# Single replacements in a minibinder against a DinB family protein

The target is a DinB family protein from a Leptospiraceae bacterium.

Target sequence: MINVILLGHGRLTEYGAKLIADLSEEQMIAEPAPNMNHPAWVFSHLNAYLPIFQQLMKGEAFDDPKDHPFGMQSSPQSDRSIYPSKSEILETYTEGNKAAAELLKSLGVEALQKPVQLERWKTTMPDSGSALGYLMLAHHGTHLGQISAWRRALGLPSV

Starting binder sequence: SEESEEELLELREELILEFLLALFEFGEQNKEIKDMEEFERLVLNFYWDNFYEFEEMIEELEEEQ

This is the structural model for those sequences.
């Protein structure tokens, strides 16, 4: 489990950075089709989970991510000013995911054996390993897939 | 042997990358979202439905050495 998460998450993080590297500030909120999540929202949404990765590894309580301003109850907005700059988003994404991977490697398999302190997750993700696997691999990877499709809809080259 | 161990590590990496590709393609196929809570629920179900098959393939690979 730990090696799957470390390898998979590392590969996704590298790819995620490439997906937005060539974008202008204006392109970060571009809407090439209805109901597509744009990069400013997607990466701000992913970044909202970064503190939670470390709290899960330590068995600590955390604020429910659905209540975060960029959580799953939020939606992409056309107002660029509500989002950090591209460089801030990318730096947070890169450094935060690197820090999470380093902490997981440092703590080892015990970091995946903590109880999850969020009640609504206990049925589906009762331990930190199940929550981190879902968040660092599936939630992360499927959102990057949405950005790959968004790039294609905007007419940008593959990464 | 050391060469056999390196081959197993490379094959494991390939299986992990194929699993990540499946998750990525699921995101591409679900590019238009009207209800984010429902999308995240679908992603969780897709992840768990595919996880046991992926884990079995990793175990079979490691048993063949």

All structures and binding effects described here are computed estimates that await experimental confirmation.

## Leucine 20 to tyrosine

Leu20, in the binder's first helix, rests against target Gly8, Leu12 and Leu137. Replacing it with tyrosine is predicted to weaken binding, so the starting design remains the running best. The variant cannot be placed reliably on the target, but a plausible cause is that this nonpolar site suits leucine better than a larger ring with a hydroxyl.

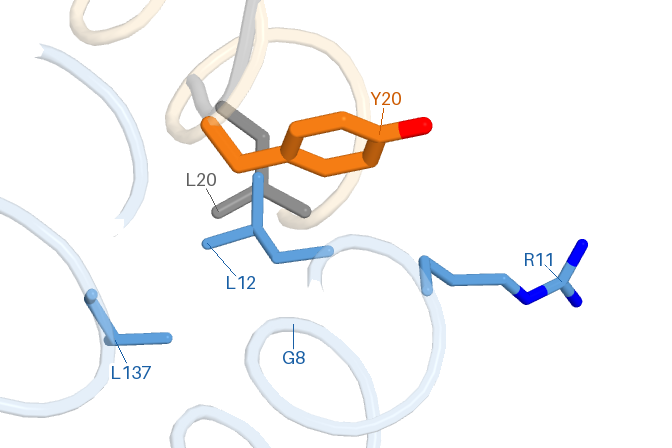
Leucine 20 to tyrosine, with the old side chain in gray, the new one in orange, and target Gly8, Arg11, Leu12 and Leu137 in blue. The close-ups each come from a single predicted structure, whose polar contacts are dashed; only those that persist from model to model count as bonds in the text.

## Isoleucine 16 to threonine

One helical turn earlier, binder Ile16 contacts target Val4 and Leu7. After its replacement with threonine, the binder is expected to hold the target more tightly than the running best does, and the change is carried forward. Thr16 touches the same residues, so the contacts do not explain the gain. A smaller, more polar branched side chain may simply fit more comfortably.

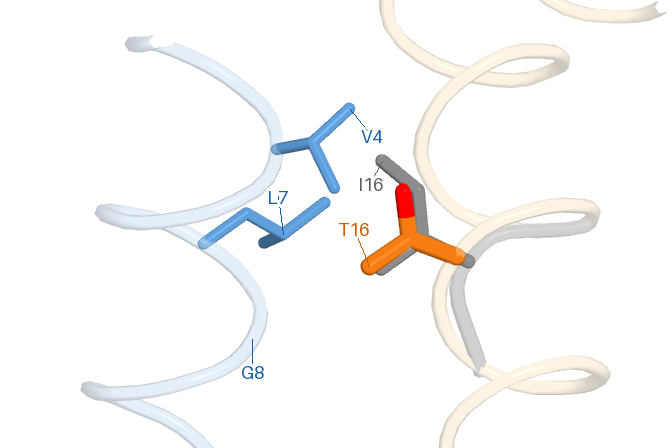
Isoleucine 16 to threonine, beside target Val4, Leu7 and Gly8.

## Glutamate 32 to tyrosine

Glu32, in the loop between the binder's helices, only grazes target Pro34, Asn35 and Met36. The tyrosine mutant is predicted to bind far less avidly than the running best and is dropped. No dependable bound structure emerges. Since glutamate contributes little contact, the loss may come from the ring crowding the target or reshaping the binder's loop.

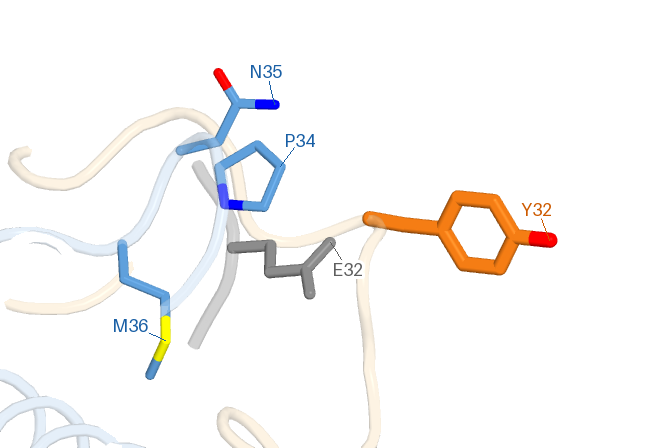
Glutamate 32 to tyrosine, overlaid on the earlier design's pose near target Pro34, Asn35 and Met36.

## Leucine 23 to lysine

Leu23, in the binder's first helix, lies against target Leu137 and Ala138. Lysine here greatly weakens predicted binding and is not kept. Lys23 retains target Ala138 and makes a backbone hydrogen bond to target Thr142, but loses Leu137. Other contacts form elsewhere, while binder Glu13 loses its salt bridge to target Arg11. The likely cost is placing a charge on a hydrophobic patch.

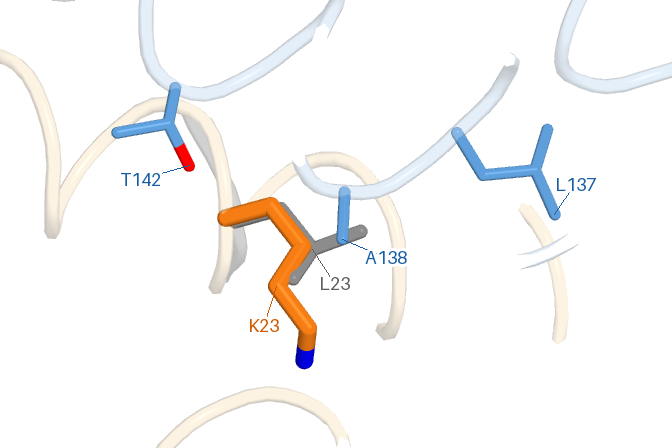
Leucine 23 to lysine, with target Leu137, Ala138 and Thr142.

## Phenylalanine 54 to isoleucine

Phe54, in the binder's second helix, covers target Val4. With isoleucine in its place, the modelled binder holds the target more loosely than the running best does, so phenylalanine stays. Ile54 makes no lasting target contact, and packing shifts along the binder's first helix. The shorter side chain probably cannot reach the target.

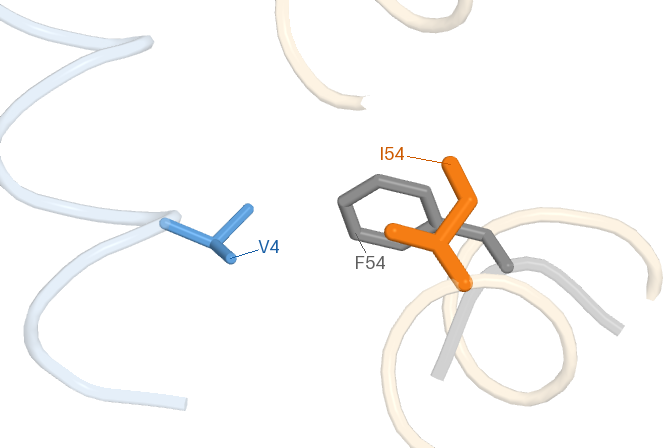
Phenylalanine 54 to isoleucine, shown with target Val4.

## Isoleucine 33 to methionine

Binder loop residue Ile33 makes only faint contact with target Asn35 and Asn37. The methionine mutant is expected to bind more avidly and becomes the running best. Met33 forms a backbone-to-backbone hydrogen bond with target Asn35. An unbranched side chain may ease this pairing, although the starting design also shows the bond with isoleucine.

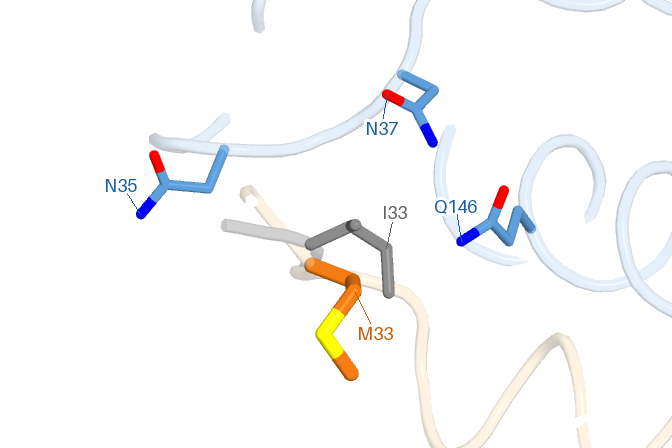
Isoleucine 33 to methionine, near target Asn35, Asn37 and Gln146.

## Leucine 23 to phenylalanine

Binder Leu23 still sits on target Leu137 and Ala138. Replacing it with phenylalanine has essentially no effect on computed binding, and leucine is retained. Phe23 keeps both partners, while binder Val43 and Leu44 pick up target Tyr134 and Met125, respectively. Alongside the lysine result, this suggests that hydrophobic character matters more here than exact shape.

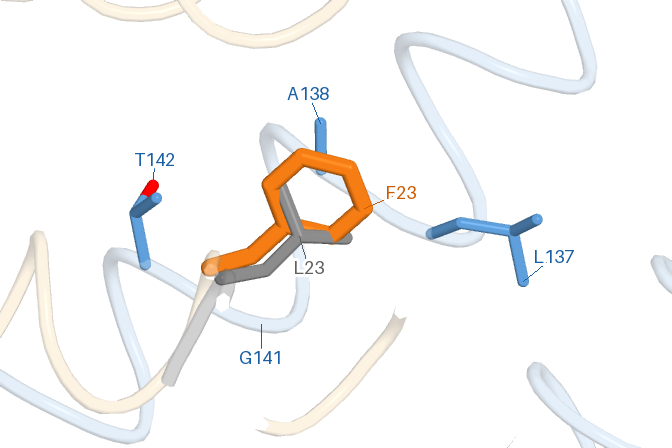
Leucine 23 to phenylalanine, with target Leu137, Ala138, Gly141 and Thr142.

## Glutamate 28 to leucine

Glu28, late in the binder's first helix, contacts target Gly145, hydrogen-bonds to target Ser148 and forms a salt bridge with target Arg152. After replacement with leucine, the predicted hold is looser than that of the running best, which stands. Leu28 touches target Gly145 and Ala149, but this nonpolar packing apparently cannot make up for the lost hydrogen bond and charge pairing.

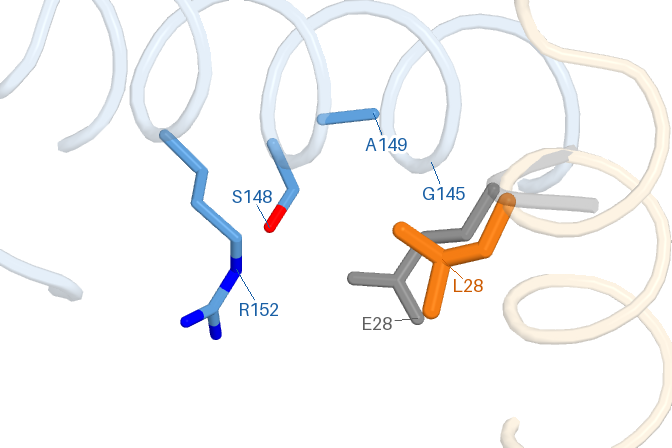
Glutamate 28 to leucine, with target Gly145, Ser148, Ala149 and Arg152.

## Glutamate 13 to tryptophan

Glu13, in the binder's first helix, leans on target Leu7. The tryptophan mutant is predicted to bind much less avidly than the running best and is discarded. Trp13 also touches target Leu7, so the contacts leave the loss unexplained. The bulky ring may fit poorly, and it cannot form the salt bridge to target Arg11 that glutamate makes in some models.

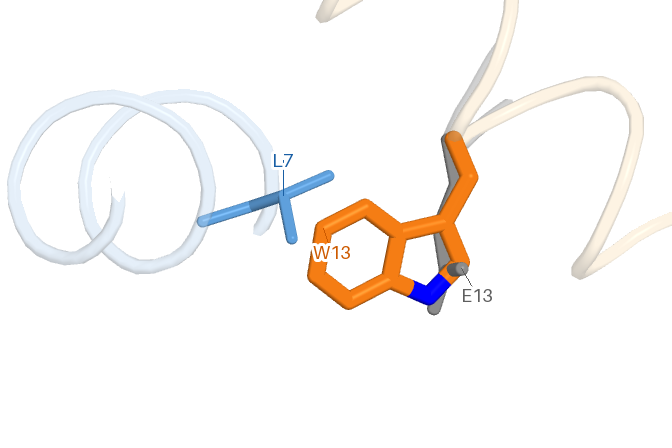
Glutamate 13 to tryptophan, beside target Leu7.

## Glutamate 13 to methionine

Binder Glu13, still against target Leu7, is next replaced with flexible, uncharged methionine. This weakens predicted binding, and glutamate stays. Met13 preserves the contact, and the binder's second helix adds packing on target Tyr134 and Met125. A loss without a bulky ring suggests that the negative charge itself is useful.

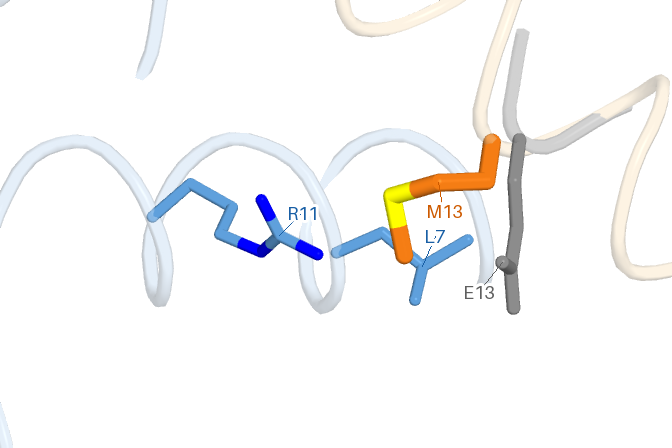
Glutamate 13 to methionine, with target Leu7 and Arg11.

## Glutamate 32 to alanine

In the running best, the binder's loop residue Glu32 rests on target Met36. After it is trimmed to alanine, the binder is expected to hold on about as tightly as before, and the replacement is not adopted. Ala32 touches target Asn35 instead. The glutamate side chain appears dispensable, which points to bulk as the difficulty with tyrosine.

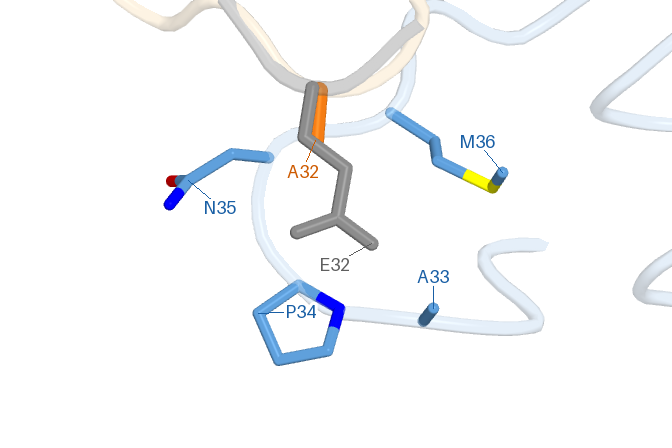
Glutamate 32 to alanine, alongside target Ala33, Pro34, Asn35 and Met36.

## Glutamate 13 to tyrosine

Tyrosine offers a ring with a polar tip where binder Glu13 meets target Leu7. This mutant is computed to bind less avidly than the running best and is set aside. Tyr13 keeps that contact and hydrogen-bonds to target Arg11, while binder Leu20 loses target Leu137. A neutral hydrogen bond seems an inadequate substitute for a negative charge near the arginine.

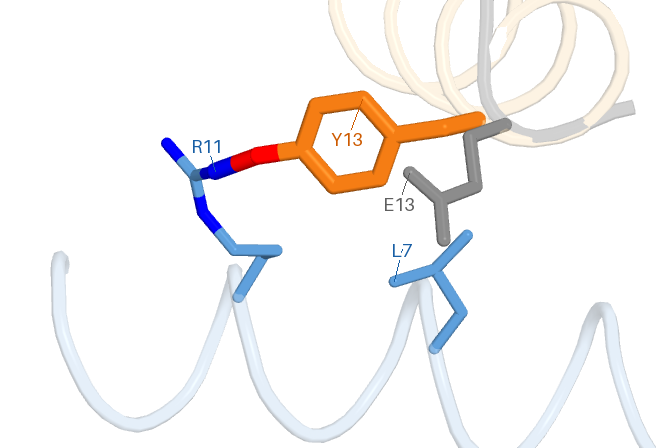
Glutamate 13 to tyrosine, with target Leu7 and Arg11.

## Lysine 31 to leucine

Lys31, in the binder's loop, lies against target Met36 and Ala149. Replacement with leucine sharply weakens predicted binding, so lysine remains. The variant has no reliable bound arrangement, leaving the cause uncertain. The site may need a slender chain that packs along its length and leaves a charged tip in water.

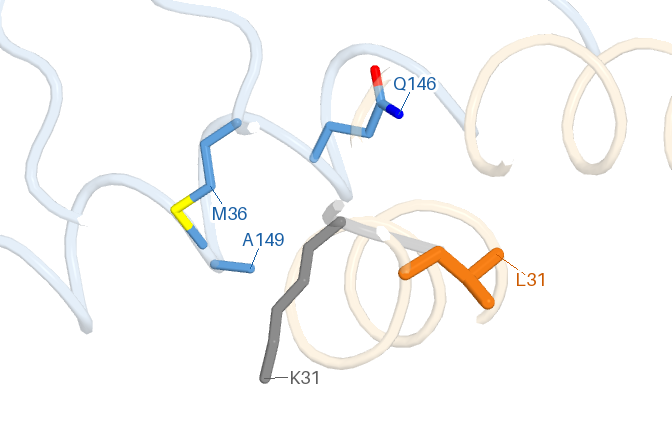
Lysine 31 to leucine, overlaid on the earlier design's pose near target Met36, Gln146 and Ala149.

## Glycine 27 to tyrosine

Gly27, in the binder's first helix, lightly brushes target Thr142, Gly145 and Gln146. With tyrosine there, the binder is predicted to hold the target far more loosely than the running best does, and glycine is kept. The variant's position on the target is unresolved. Glycine probably lets the binder and target helices approach closely, leaving no room for a ring.

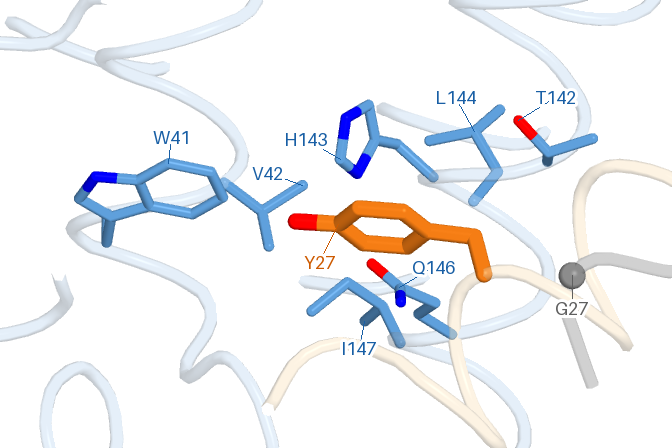
Glycine 27 to tyrosine, overlaid on the earlier design's pose among target residues including Trp41, Thr142, His143 and Gln146.

## Methionine 36 to asparagine

The binder's own Met36, early in its second helix, contacts target Asn37, Trp41 and Met72. The asparagine mutant is expected to bind more avidly than the running best and takes its place. Asn36 keeps the packing on target Trp41 and Met72 and hydrogen-bonds to target Asn37, while binder Glu28 gains contact with target Ala149. The amide probably helps by satisfying a polar neighbor without sacrificing packing.

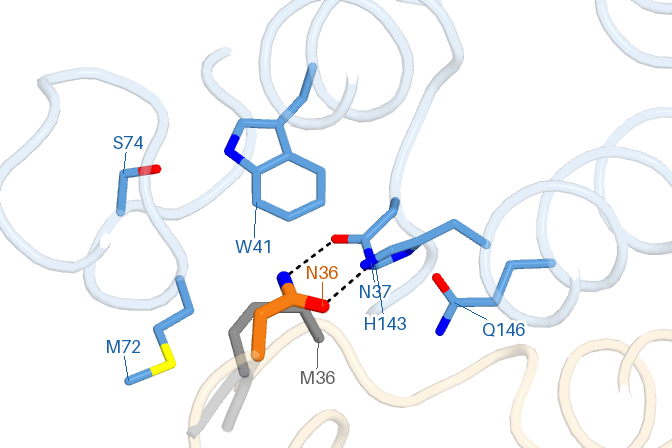
Methionine 36 to asparagine, among target residues including Asn37, Trp41 and Met72.

## Methionine 33 to threonine

Binder Met33 pairs its loop backbone with that of target Asn35. Threonine leaves predicted binding about the same, and methionine is retained. Thr33 keeps the hydrogen bond, with small packing shifts elsewhere. Because threonine is branched like isoleucine, branching alone cannot explain methionine's earlier gain. The position appears to act mainly through its backbone.

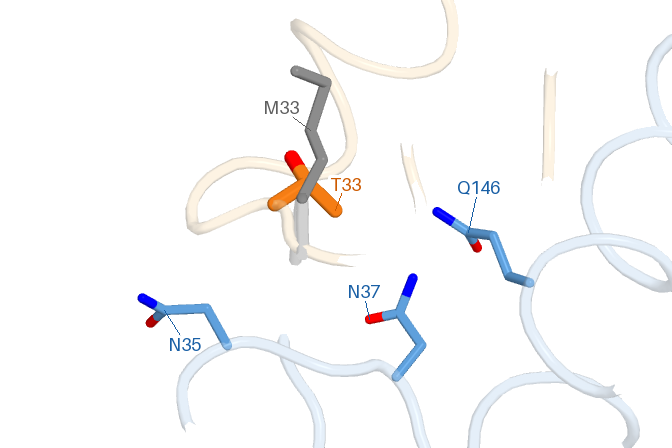
Methionine 33 to threonine, near target Asn35, Asn37 and Gln146.

## Glutamate 32 to aspartate

Binder Glu32 now only skims the target loop from Ala33 to Met36. After it is shortened to aspartate, the modelled hold is about as tight as that of the running best, which is unchanged. Asp32 makes similarly faint contact, consistent with a side chain that contributes little.

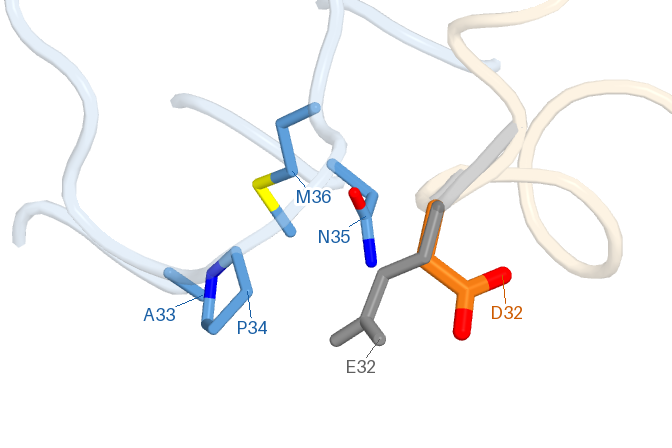
Glutamate 32 to aspartate, alongside target Ala33, Pro34, Asn35 and Met36.

## Glutamate 40 to tyrosine

Glu40, in the binder's second helix, touches target Met72. The tyrosine mutant is predicted to bind far less avidly than the running best and is not carried forward. No trustworthy complex is obtained. In the starting design, this glutamate hydrogen-bonds to target His45 and His139, suggesting a confined polar site that a large ring would disrupt.

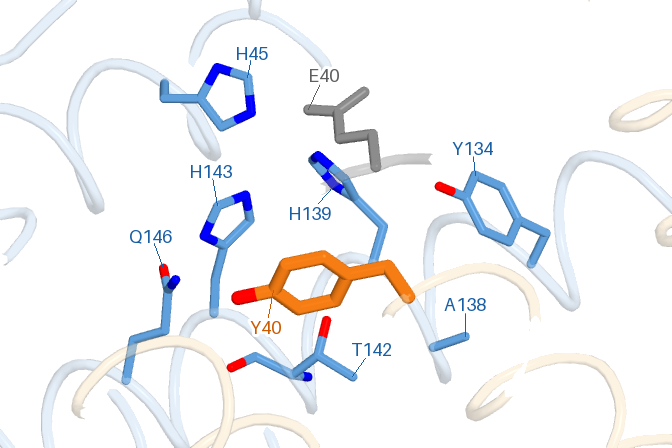
Glutamate 40 to tyrosine, overlaid on the earlier design's pose among target residues including His45, Tyr134, His139 and His143.

## Lysine 34 to glycine

Binder loop residue Lys34 contacts target Asn35 and Pro76, sharing a backbone-to-backbone hydrogen bond with the asparagine. Replacement with glycine has no appreciable effect on computed binding, and lysine stays. Gly34 keeps only a glancing contact with target Asn35, while binder Arg12 gains target Val4. The lost interactions appear to be either minor or offset.

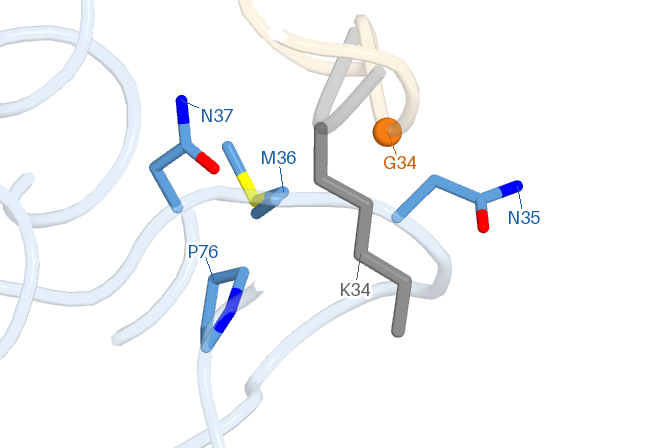
Lysine 34 to glycine, near target Asn35, Met36, Asn37 and Pro76.

## Threonine 16, methionine 33 and asparagine 36 together

The overall best design combines isoleucine 16 to threonine, isoleucine 33 to methionine and methionine 36 to asparagine. It is predicted to bind far better than the starting design, and its interface is modelled with confidence.

Final binder sequence: SEESEEELLELREELTLEFLLALFEFGEQNKEMKDNEEFERLVLNFYWDNFYEFEEMIEELEEEQ

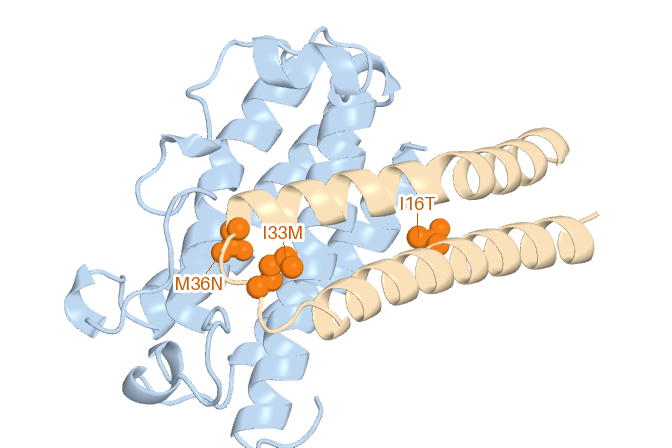
The whole final complex, with the target in pale blue, the binder in pale orange and the side chains that differ from the start as orange spheres.

## What this target wants from a binder

The predictions favor a hydrophobic face spread across both binder helices. On the first, Leu20 meets target Gly8, Leu12 and Leu137, and leucine or phenylalanine at position 23 covers target Leu137 and Ala138. On the second, Phe54 reaches target Val4. Binder Phe24, Phe39, Val43, Leu44 and Tyr47 also pack against the target, although no variant tests them.

Around this face, the predictions favor matched polar groups: binder Glu13 near target Arg11, Glu28 near target Ser148 and Arg152, and Asn36 beside target Asn37. They also favor threonine over isoleucine at binder position 16, and retaining binder Gly27, Lys31 and Glu40. In the binder's loop, methionine or threonine at 33 supports backbone pairing with target Asn35, position 32 accepts alanine or either acidic residue, and position 34 tolerates glycine.

The changes to avoid in the binder, by these predictions, are tyrosine at 20, 27, 32 or 40, lysine at 23, leucine at 31, the shorter isoleucine at 54, and hydrophobic or aromatic substitutes for the glutamates at 13 and 28. Sparse contact, as at binder positions 27 and 32, does not imply room for a large side chain.